# Mutating an antibody Fv against a DUF2835 protein

The target was a DUF2835 domain-containing protein from Verrucomicrobiota: MSTSAYFYLKLTTEELLEYYQGYKIFVRVRTYQGFTIKFRAEHLRQWVTPLGIDGEFEIVFDKHNQFVSLRRLRAKGV

The starting binder was an antibody Fv: VH: EVQLQQSGAELVRPGASVKLSCTASGFSLASGVIHWVKQRPEQGLEWIGRIHVELGLTRYAPKFQDKATITADTSSNTAYLQLSSLTSEDTAVYYCTRPLIDSGDYRIYWGQGTTLTVSS VL: DIQMTQTTSSLSASLGDRVTISCRASQDIDDELNWYQQKPDGTVKLLIYYADYLESGVPSRFSGSGSGTDYSLTISNLEQEDIATYFCQQFDKSPITFGGGTKLEIK

Modelled complex:
Amino acid sequence: MSTSAYFYLKLTTEELLEYYQGYKIFVRVRTYQGFTIKFRAEHLRQWVTPLGIDGEFEIVFDKHNQFVSLRRLRAKGV
Amino acid sequence: EVQLQQSGAELVRPGASVKLSCTASGFSLASGVIHWVKQRPEQGLEWIGRIHVELGLTRYAPKFQDKATITADTSSNTAYLQLSSLTSEDTAVYYCTRPLIDSGDYRIYWGQGTTLTVSS
Amino acid sequence: DIQMTQTTSSLSASLGDRVTISCRASQDIDDELNWYQQKPDGTVKLLIYYADYLESGVPSRFSGSGSGTDYSLTISNLEQEDIATYFCQQFDKSPITFGGGTKLEIK
Repeated sequence: MSTSAYFYLKLTTEELLEYYQGYKIFVRVRTYQGFTIKFRAEHLRQWVTPLGIDGEFEIVFDKHNQFVSLRRLRAKGV
Repeated sequence: EVQLQQSGAELVRPGASVKLSCTASGFSLASGVIHWVKQRPEQGLEWIGRIHVELGLTRYAPKFQDKATITADTSSNTAYLQLSSLTSEDTAVYYCTRPLIDSGDYRIYWGQGTTLTVSS
Repeated sequence: DIQMTQTTSSLSASLGDRVTISCRASQDIDDELNWYQQKPDGTVKLLIYYADYLESGVPSRFSGSGSGTDYSLTISNLEQEDIATYFCQQFDKSPITFGGGTKLEIK
């Protein structure tokens, strides 16, 4: 059975560049469920904008705690 | 084949400036970050700062903010460290280093080091 | 700034020994720590990244461990070529900081 978790993430463009072209390869976040997760920054690539990343996300792990998917939760049209 | 080649040893007087170089071969600097590190004799390593080469974005350790200037030239595939107002405290070996992530590989390349001696 | 402490500055050991080099951070660095080897000629190379991942091409007798503030590098079956100084490096927070180094000698 896979597990879903939700989190908010805001990173500036410079902070993102530290992940892709610096020493860091993992992003660490605290989920709304209250636990901390770590995942590879490469999974954020499709959500990168010129202003960085600012959004809410769903992450899914399988029953062996392996990464399954990451998707951005849609902002309401406000 | 992939390497960072640093400029040769320098002997300079106090108060002068010096510009050290770090040239990459086997890969392009344009897509990455170059860090500079100072090592004084009998002491550990101190991070000076880094440049994101394509964007020209620099970051310095506070201790080096008024001492060091990091630049790069993508056409020559070379990064530079300029040190100003030299004192005996600037006598050290200086390394350039390049983290490079390549398809699941985590690699960090180091130059051979450049010895700077500041002597009155 | 995050202080990185290697309390042992010098270590003597015999060929074939197992040695452990310690590194302590002044705050939790979330395994964002690398280990480097600096040979006597000044050549530096990465051994271990993110606390416990072995760099490609590094002999498996090298291993890393630890979490939070306390980290260790272990060298099993010590060989002559392991004469070097070993540094830890944190990259959790700017500025990047290094431990003071542990010089390993063969007795």

Binder residues are marked HC (heavy chain) or LC (light chain) and numbered sequentially along each chain, not by an antibody scheme. All structures and binding effects here were computed and would need experiments to confirm them.

The site centred on a target loop running from Q21 to I25, with target Y23 surrounded by residues from both binder chains. On one side, a target helix presented E14, L17 and E18 to HC CDR2. On the other, the target's strand residues F26, R28 and K38 faced the LC.

## The central loop and its neighbours

Trial 1 made HC P99Y in CDR3, where the proline had rested against target G22 and Y23. With this mutation, predicted binding appeared diminished relative to the baseline, the best design so far. The tyrosine touched target Y23 but not G22, and HC I108 and LC Q89 lost their contacts with Y23. The compact, rigid proline probably suited this pocket better.

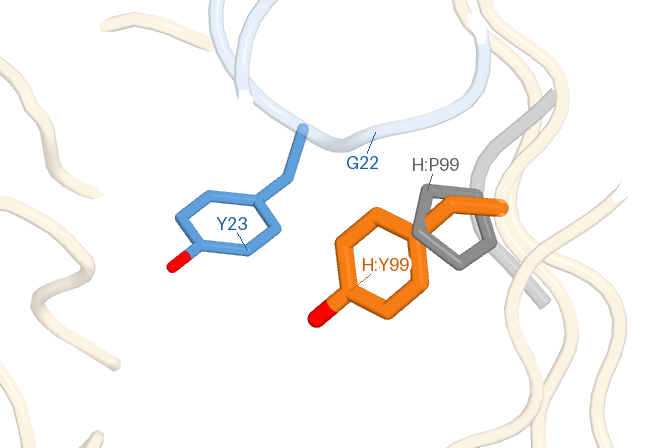
HC P99Y beside target G22 and Y23, with the old side chain gray, the new one orange and target residues blue. These views use one predicted model apiece and draw its polar contacts as dashes; the text goes by what most predictions agree on, which may be fewer bonds.

Trial 2 combined HC I101E and HC I108E, replacing CDR3 isoleucines that had packed against target I25 and Y23, respectively. When the pair was introduced, modelled binding weakened. HC E101 lay near the like-charged target E42, HC E108 only grazed target Y23, and HC Y106 lost its hydrogen bond to that residue's backbone. Charge seemed a poor substitute for nonpolar packing, despite new contacts from LC Y49 and Y53 to target I25 and F26.

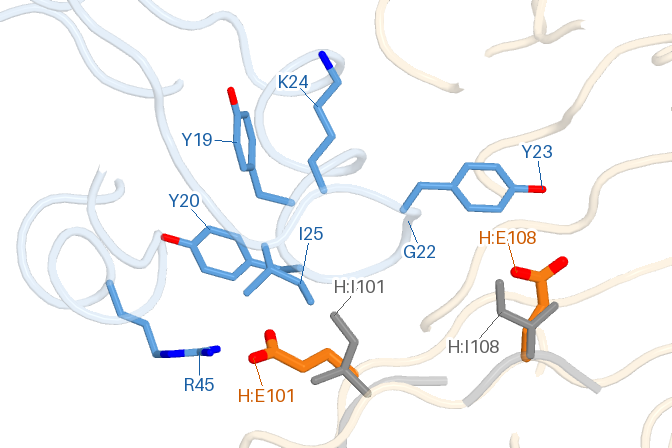
HC I101E and HC I108E with the target loop around Y23 and I25, and target R45.

Trial 3 paired LC Y53N in CDR2 with LC D92G in CDR3. The tyrosine had brushed target F26, and the aspartate's backbone had hydrogen-bonded to target K24. The variant was predicted to engage the target about as strongly as the baseline and was not kept. LC N53 made no lasting contact, while LC G92 preserved the hydrogen bond, which needed no side chain.

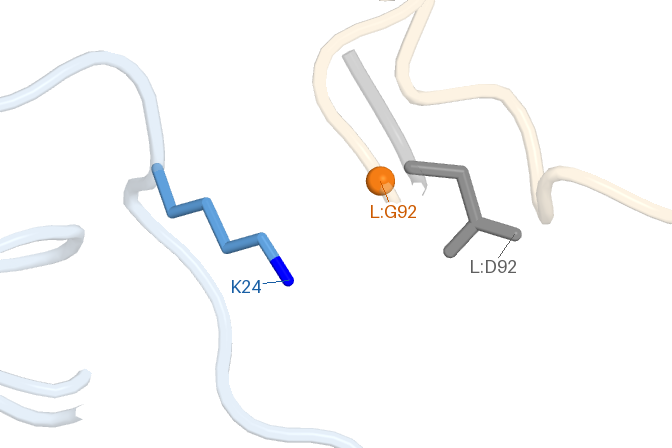
LC D92G beside target K24.

Trial 4 made HC T97V and HC P99F in CDR3. The threonine had lightly touched target Y23, and the proline had met G22 and Y23. In their presence, computed binding appeared reduced. HC V97 had no stable contact, and HC F99 met only target Y23, leaving G22 to HC I101. HC I108's packing and LC Q89's hydrogen bond to target Y23 disappeared, as did LC E32's packing on target K24. The resemblance to trial 1 suggested a disturbed pocket, although the valine may have contributed.

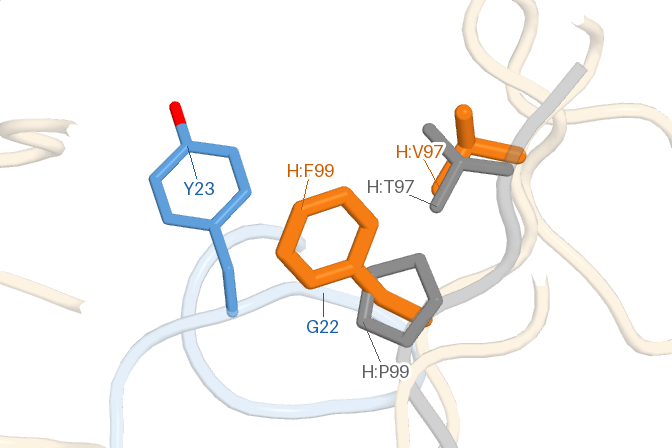
HC P99F and HC T97V near target G22 and Y23.

Trial 5 made LC Y50R in CDR2. The tyrosine had lain along target K24, I25 and F26, hydrogen-bonding to the backbone of the latter two. Once arginine was introduced, predicted binding weakened. It still packed against target I25 and F26, but lacked the hydrogen bonds and sat near the positive target K38. Lost bonds and repulsion probably outweighed a new salt bridge between LC D92 and target K24.

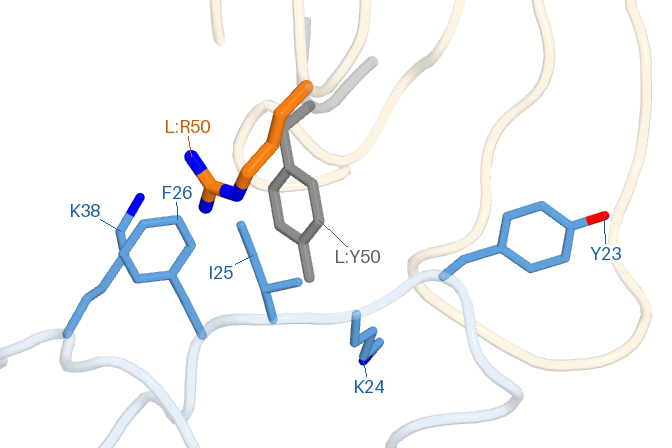
LC Y50R with target Y23, K24, I25, F26 and K38.

Trial 6 made LC I96V, shortening a CDR3 side chain that touched target Y23. In the model, this variant engaged the target about as strongly as the baseline, which stayed unchanged. Valine still reached target Y23, so the extra carbon seemed dispensable.

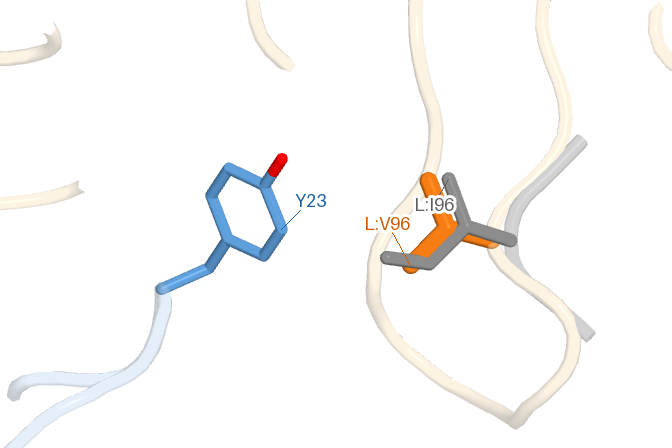
LC I96V beside target Y23.

## The helix, the loop and the strand edge

Trial 7 combined HC R59Q in CDR2 with LC F91V in CDR3. The arginine had formed a salt bridge with target E14, and the phenylalanine had packed against target Y23 and K24. With both mutations present, predicted binding appeared greatly diminished. HC Q59 merely brushed target E18, and LC V91 reached only target Y23. LC D30 lost its bridge to target K38 and LC Y50 shifted from target I25 toward K38, while HC T97 gained a hydrogen bond to target Y23. Losing the arginine's charge, the aromatic ring or both could have caused the drop.

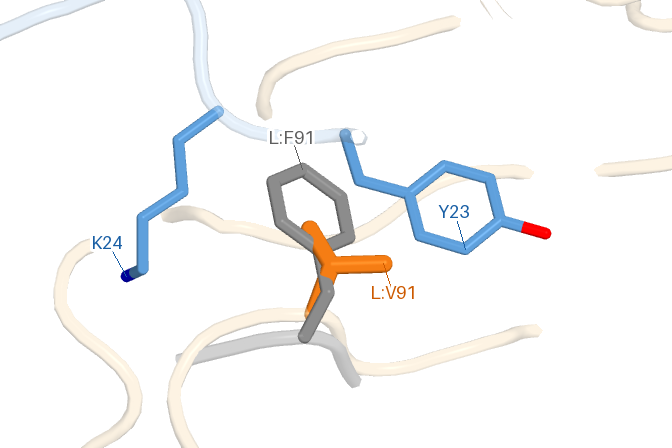
LC F91V beside target Y23 and K24.

Trial 8 made HC L57I and HC T58I in CDR2. The leucine had grazed target L17, and the threonine had no persistent contact. When these were introduced, computed binding improved, and the variant became the baseline. HC I57 and HC R59 now packed against target E14, while HC I58 stayed off the target. HC I101's contact with target I25 and LC Q89's hydrogen bond to target Y23 were lost. A closer fit to the helix was a plausible cause of the gain, but neither mutation was tested alone.

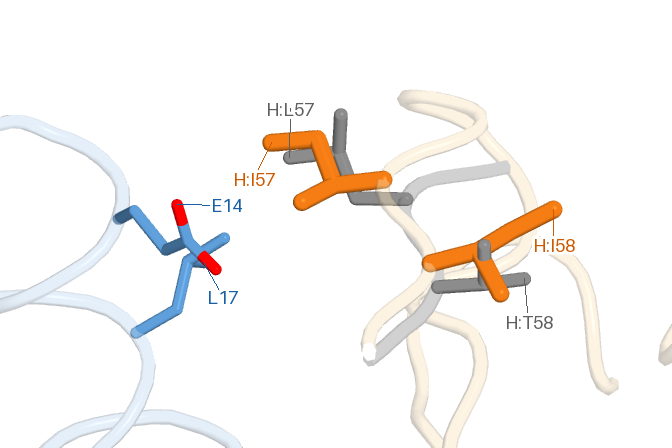
HC L57I and HC T58I with target E14 and L17.

Trial 9 made LC D28L at a CDR1 position with no regular target contact. The variant was expected to engage the target about as strongly as the new baseline and was set aside. Leucine found no partner either. HC R59's packing on target E14 and LC D30's bridge to target K38 dropped out at little apparent cost.

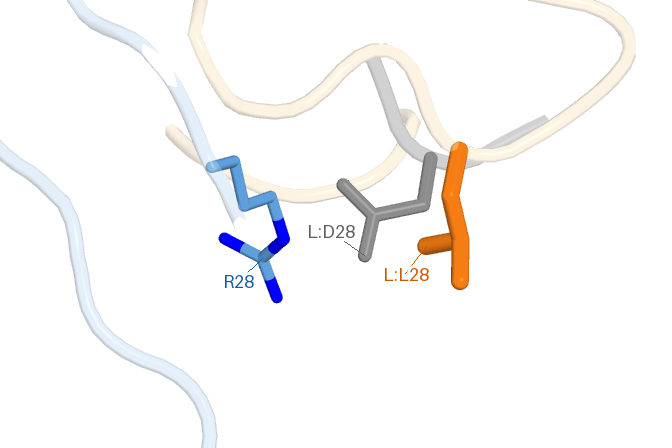
LC D28L with target R28.

## Around target Q21, Y23 and K24

Trial 10 paired HC S31I in CDR1 with HC P99I. The serine's backbone had hydrogen-bonded to target Q21, and the proline had covered target G22 and Y23. In their presence, modelled binding appeared much weaker. HC I31 scarcely reached target Q21, but HC I99 kept the proline's contacts, and those lost in trial 8 returned. The contacts did not explain so large a drop; proline may have helped to shape its loop.

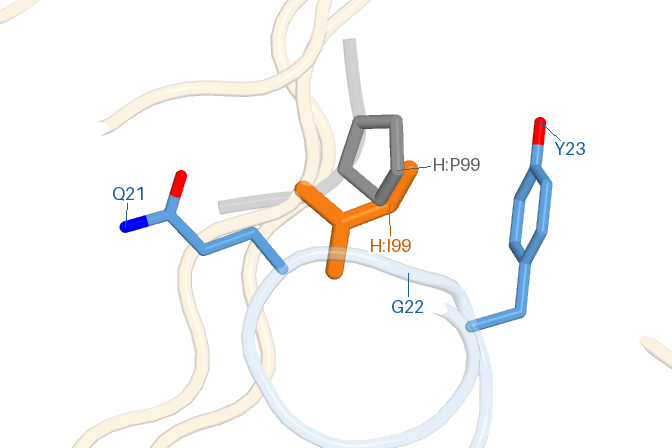
HC P99I with target Q21, G22 and Y23.

Trial 11 combined HC Y106D in CDR3 with LC Y50D. The HC tyrosine had packed against target Y23 and I25, the LC tyrosine against target K24 through F26, and both had hydrogen-bonded to the target backbone. When the aspartates were introduced, predicted binding weakened sharply. HC D106 lost steady contact, and HC I57 left target E14. LC D50 retained target F26 and formed salt bridges with R28 and K38. Further bridges joined HC D102 to target R45 and LC E32 to target R28. Exposed charge pairs apparently could not replace the tyrosines' packing and hydrogen bonds.

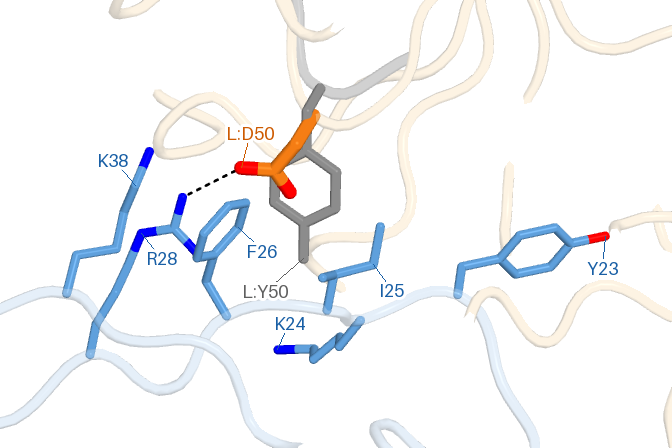
LC Y50D with target Y23 through F26, R28 and K38.

Trial 12 made HC P99L and LC F91M. Both original residues had touched target Y23, with the proline also meeting G22 and the phenylalanine K24. This variant was predicted to engage the target far less strongly than the baseline. It could not be placed reliably on the target, so no contacts could be interpreted. Swapping rings for flexible side chains may have loosened the pocket.

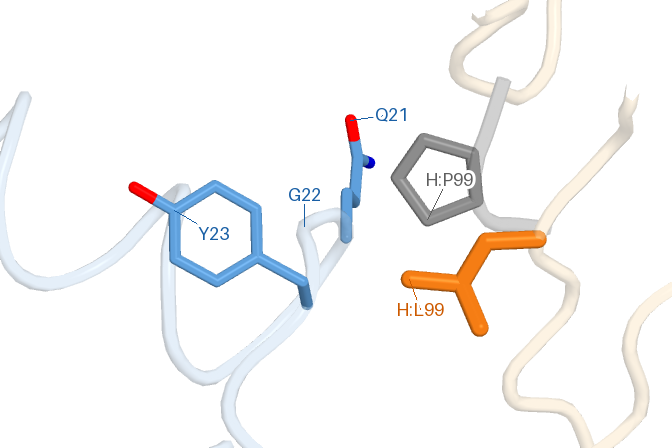
HC P99L with target Q21, G22 and Y23.

Trial 13 made LC D92T, at the position whose backbone bonded to target K24. With threonine present, computed binding appeared essentially unaffected, and the baseline stood. The bond persisted, as it had with glycine, suggesting that this side chain mattered little.

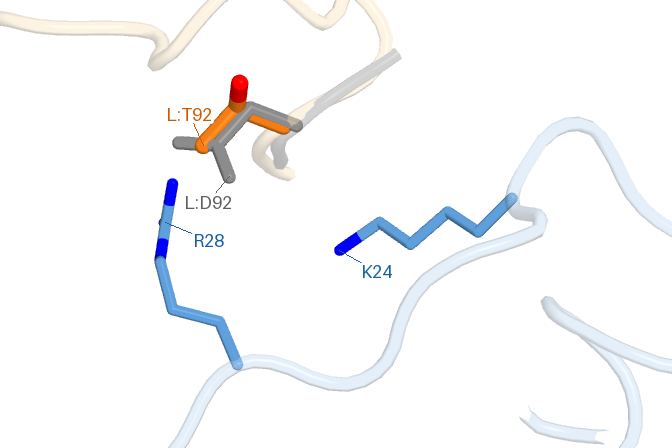
LC D92T near target K24 and R28.

Trial 14 made HC V33A in CDR1, where the baseline's valine only skimmed target Q21. When alanine was introduced, predicted binding improved, and the mutation was carried forward. Its own contact remained marginal, but HC H52 gained a hydrogen bond to target E18. HC L55 and HC R59 stopped packing against target L17 and E14, respectively. The smaller side chain may have let the histidine settle against the helix.

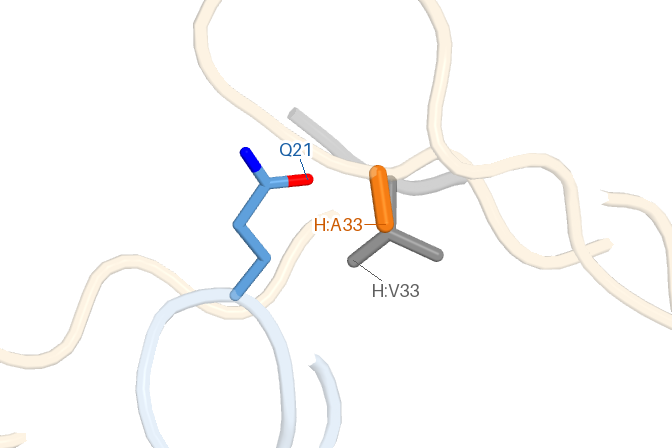
HC V33A beside target Q21.

Trial 15 combined HC R59Q with LC F91L, replacing the arginine paired with target E14 and the ring lying against target Y23 and K24. The variant was computed to engage the target far less strongly than the baseline. No dependable bound arrangement emerged to explain this. The outcome echoed trial 7, again without separating the two positions.

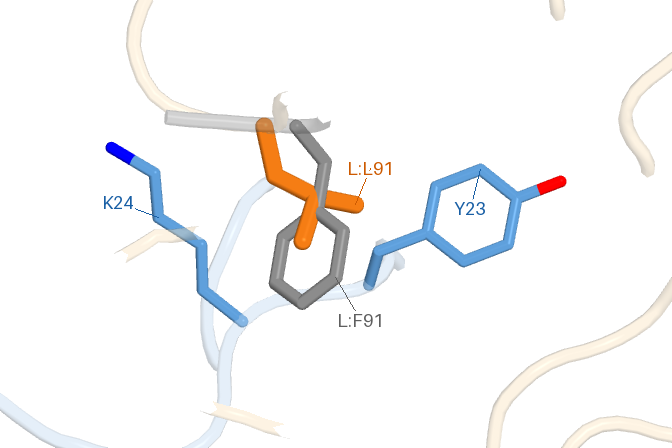
LC F91L with target Y23 and K24.

## The whole interface

The best design carried HC V33A, HC L57I and HC T58I: VH: EVQLQQSGAELVRPGASVKLSCTASGFSLASGAIHWVKQRPEQGLEWIGRIHVELGIIRYAPKFQDKATITADTSSNTAYLQLSSLTSEDTAVYYCTRPLIDSGDYRIYWGQGTTLTVSS VL: DIQMTQTTSSLSASLGDRVTISCRASQDIDDELNWYQQKPDGTVKLLIYYADYLESGVPSRFSGSGSGTDYSLTISNLEQEDIATYFCQQFDKSPITFGGGTKLEIK

It was predicted to bind far better than the starting design, with moderate confidence in the modelled interface.

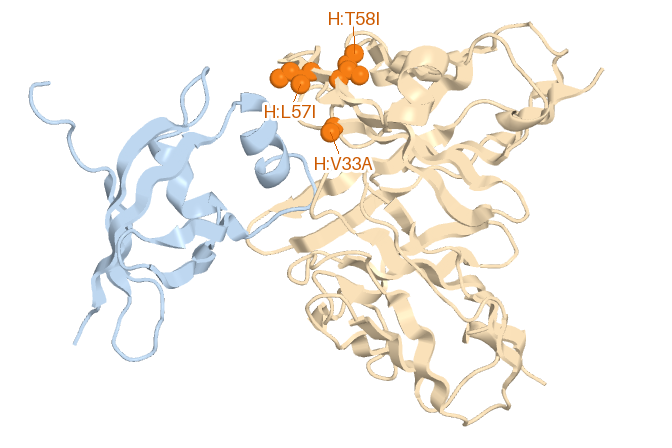
The final complex, with the target pale blue, the binder pale orange and the mutated side chains as orange spheres.

The predictions favored a snug, largely nonpolar pocket around target Y23. This meant proline at HC 99, isoleucines at HC 101 and 108, phenylalanine at LC 91, and isoleucine or valine at LC 96. They also favored tyrosines at LC 50 and HC 106, which combined packing with hydrogen bonds to the target backbone. Of these positions, only HC 99, LC 50 and LC 96 were mutated alone.

Around the pocket, the preferred designs kept complementary charges: HC R50 and R59 toward the target's acidic helix, and LC D30 and E32 toward target R28, K38 and K24. Predicted gains came from a small residue at HC 33 and the isoleucine pair at HC 57 and 58, while LC 28, 53 and 92 tolerated the replacements tried. The predictions argued against replacing HC P99, putting acids in place of the loop-binding isoleucines or tyrosines, bringing positive charge near target K38, or giving up HC R59 and LC F91 together.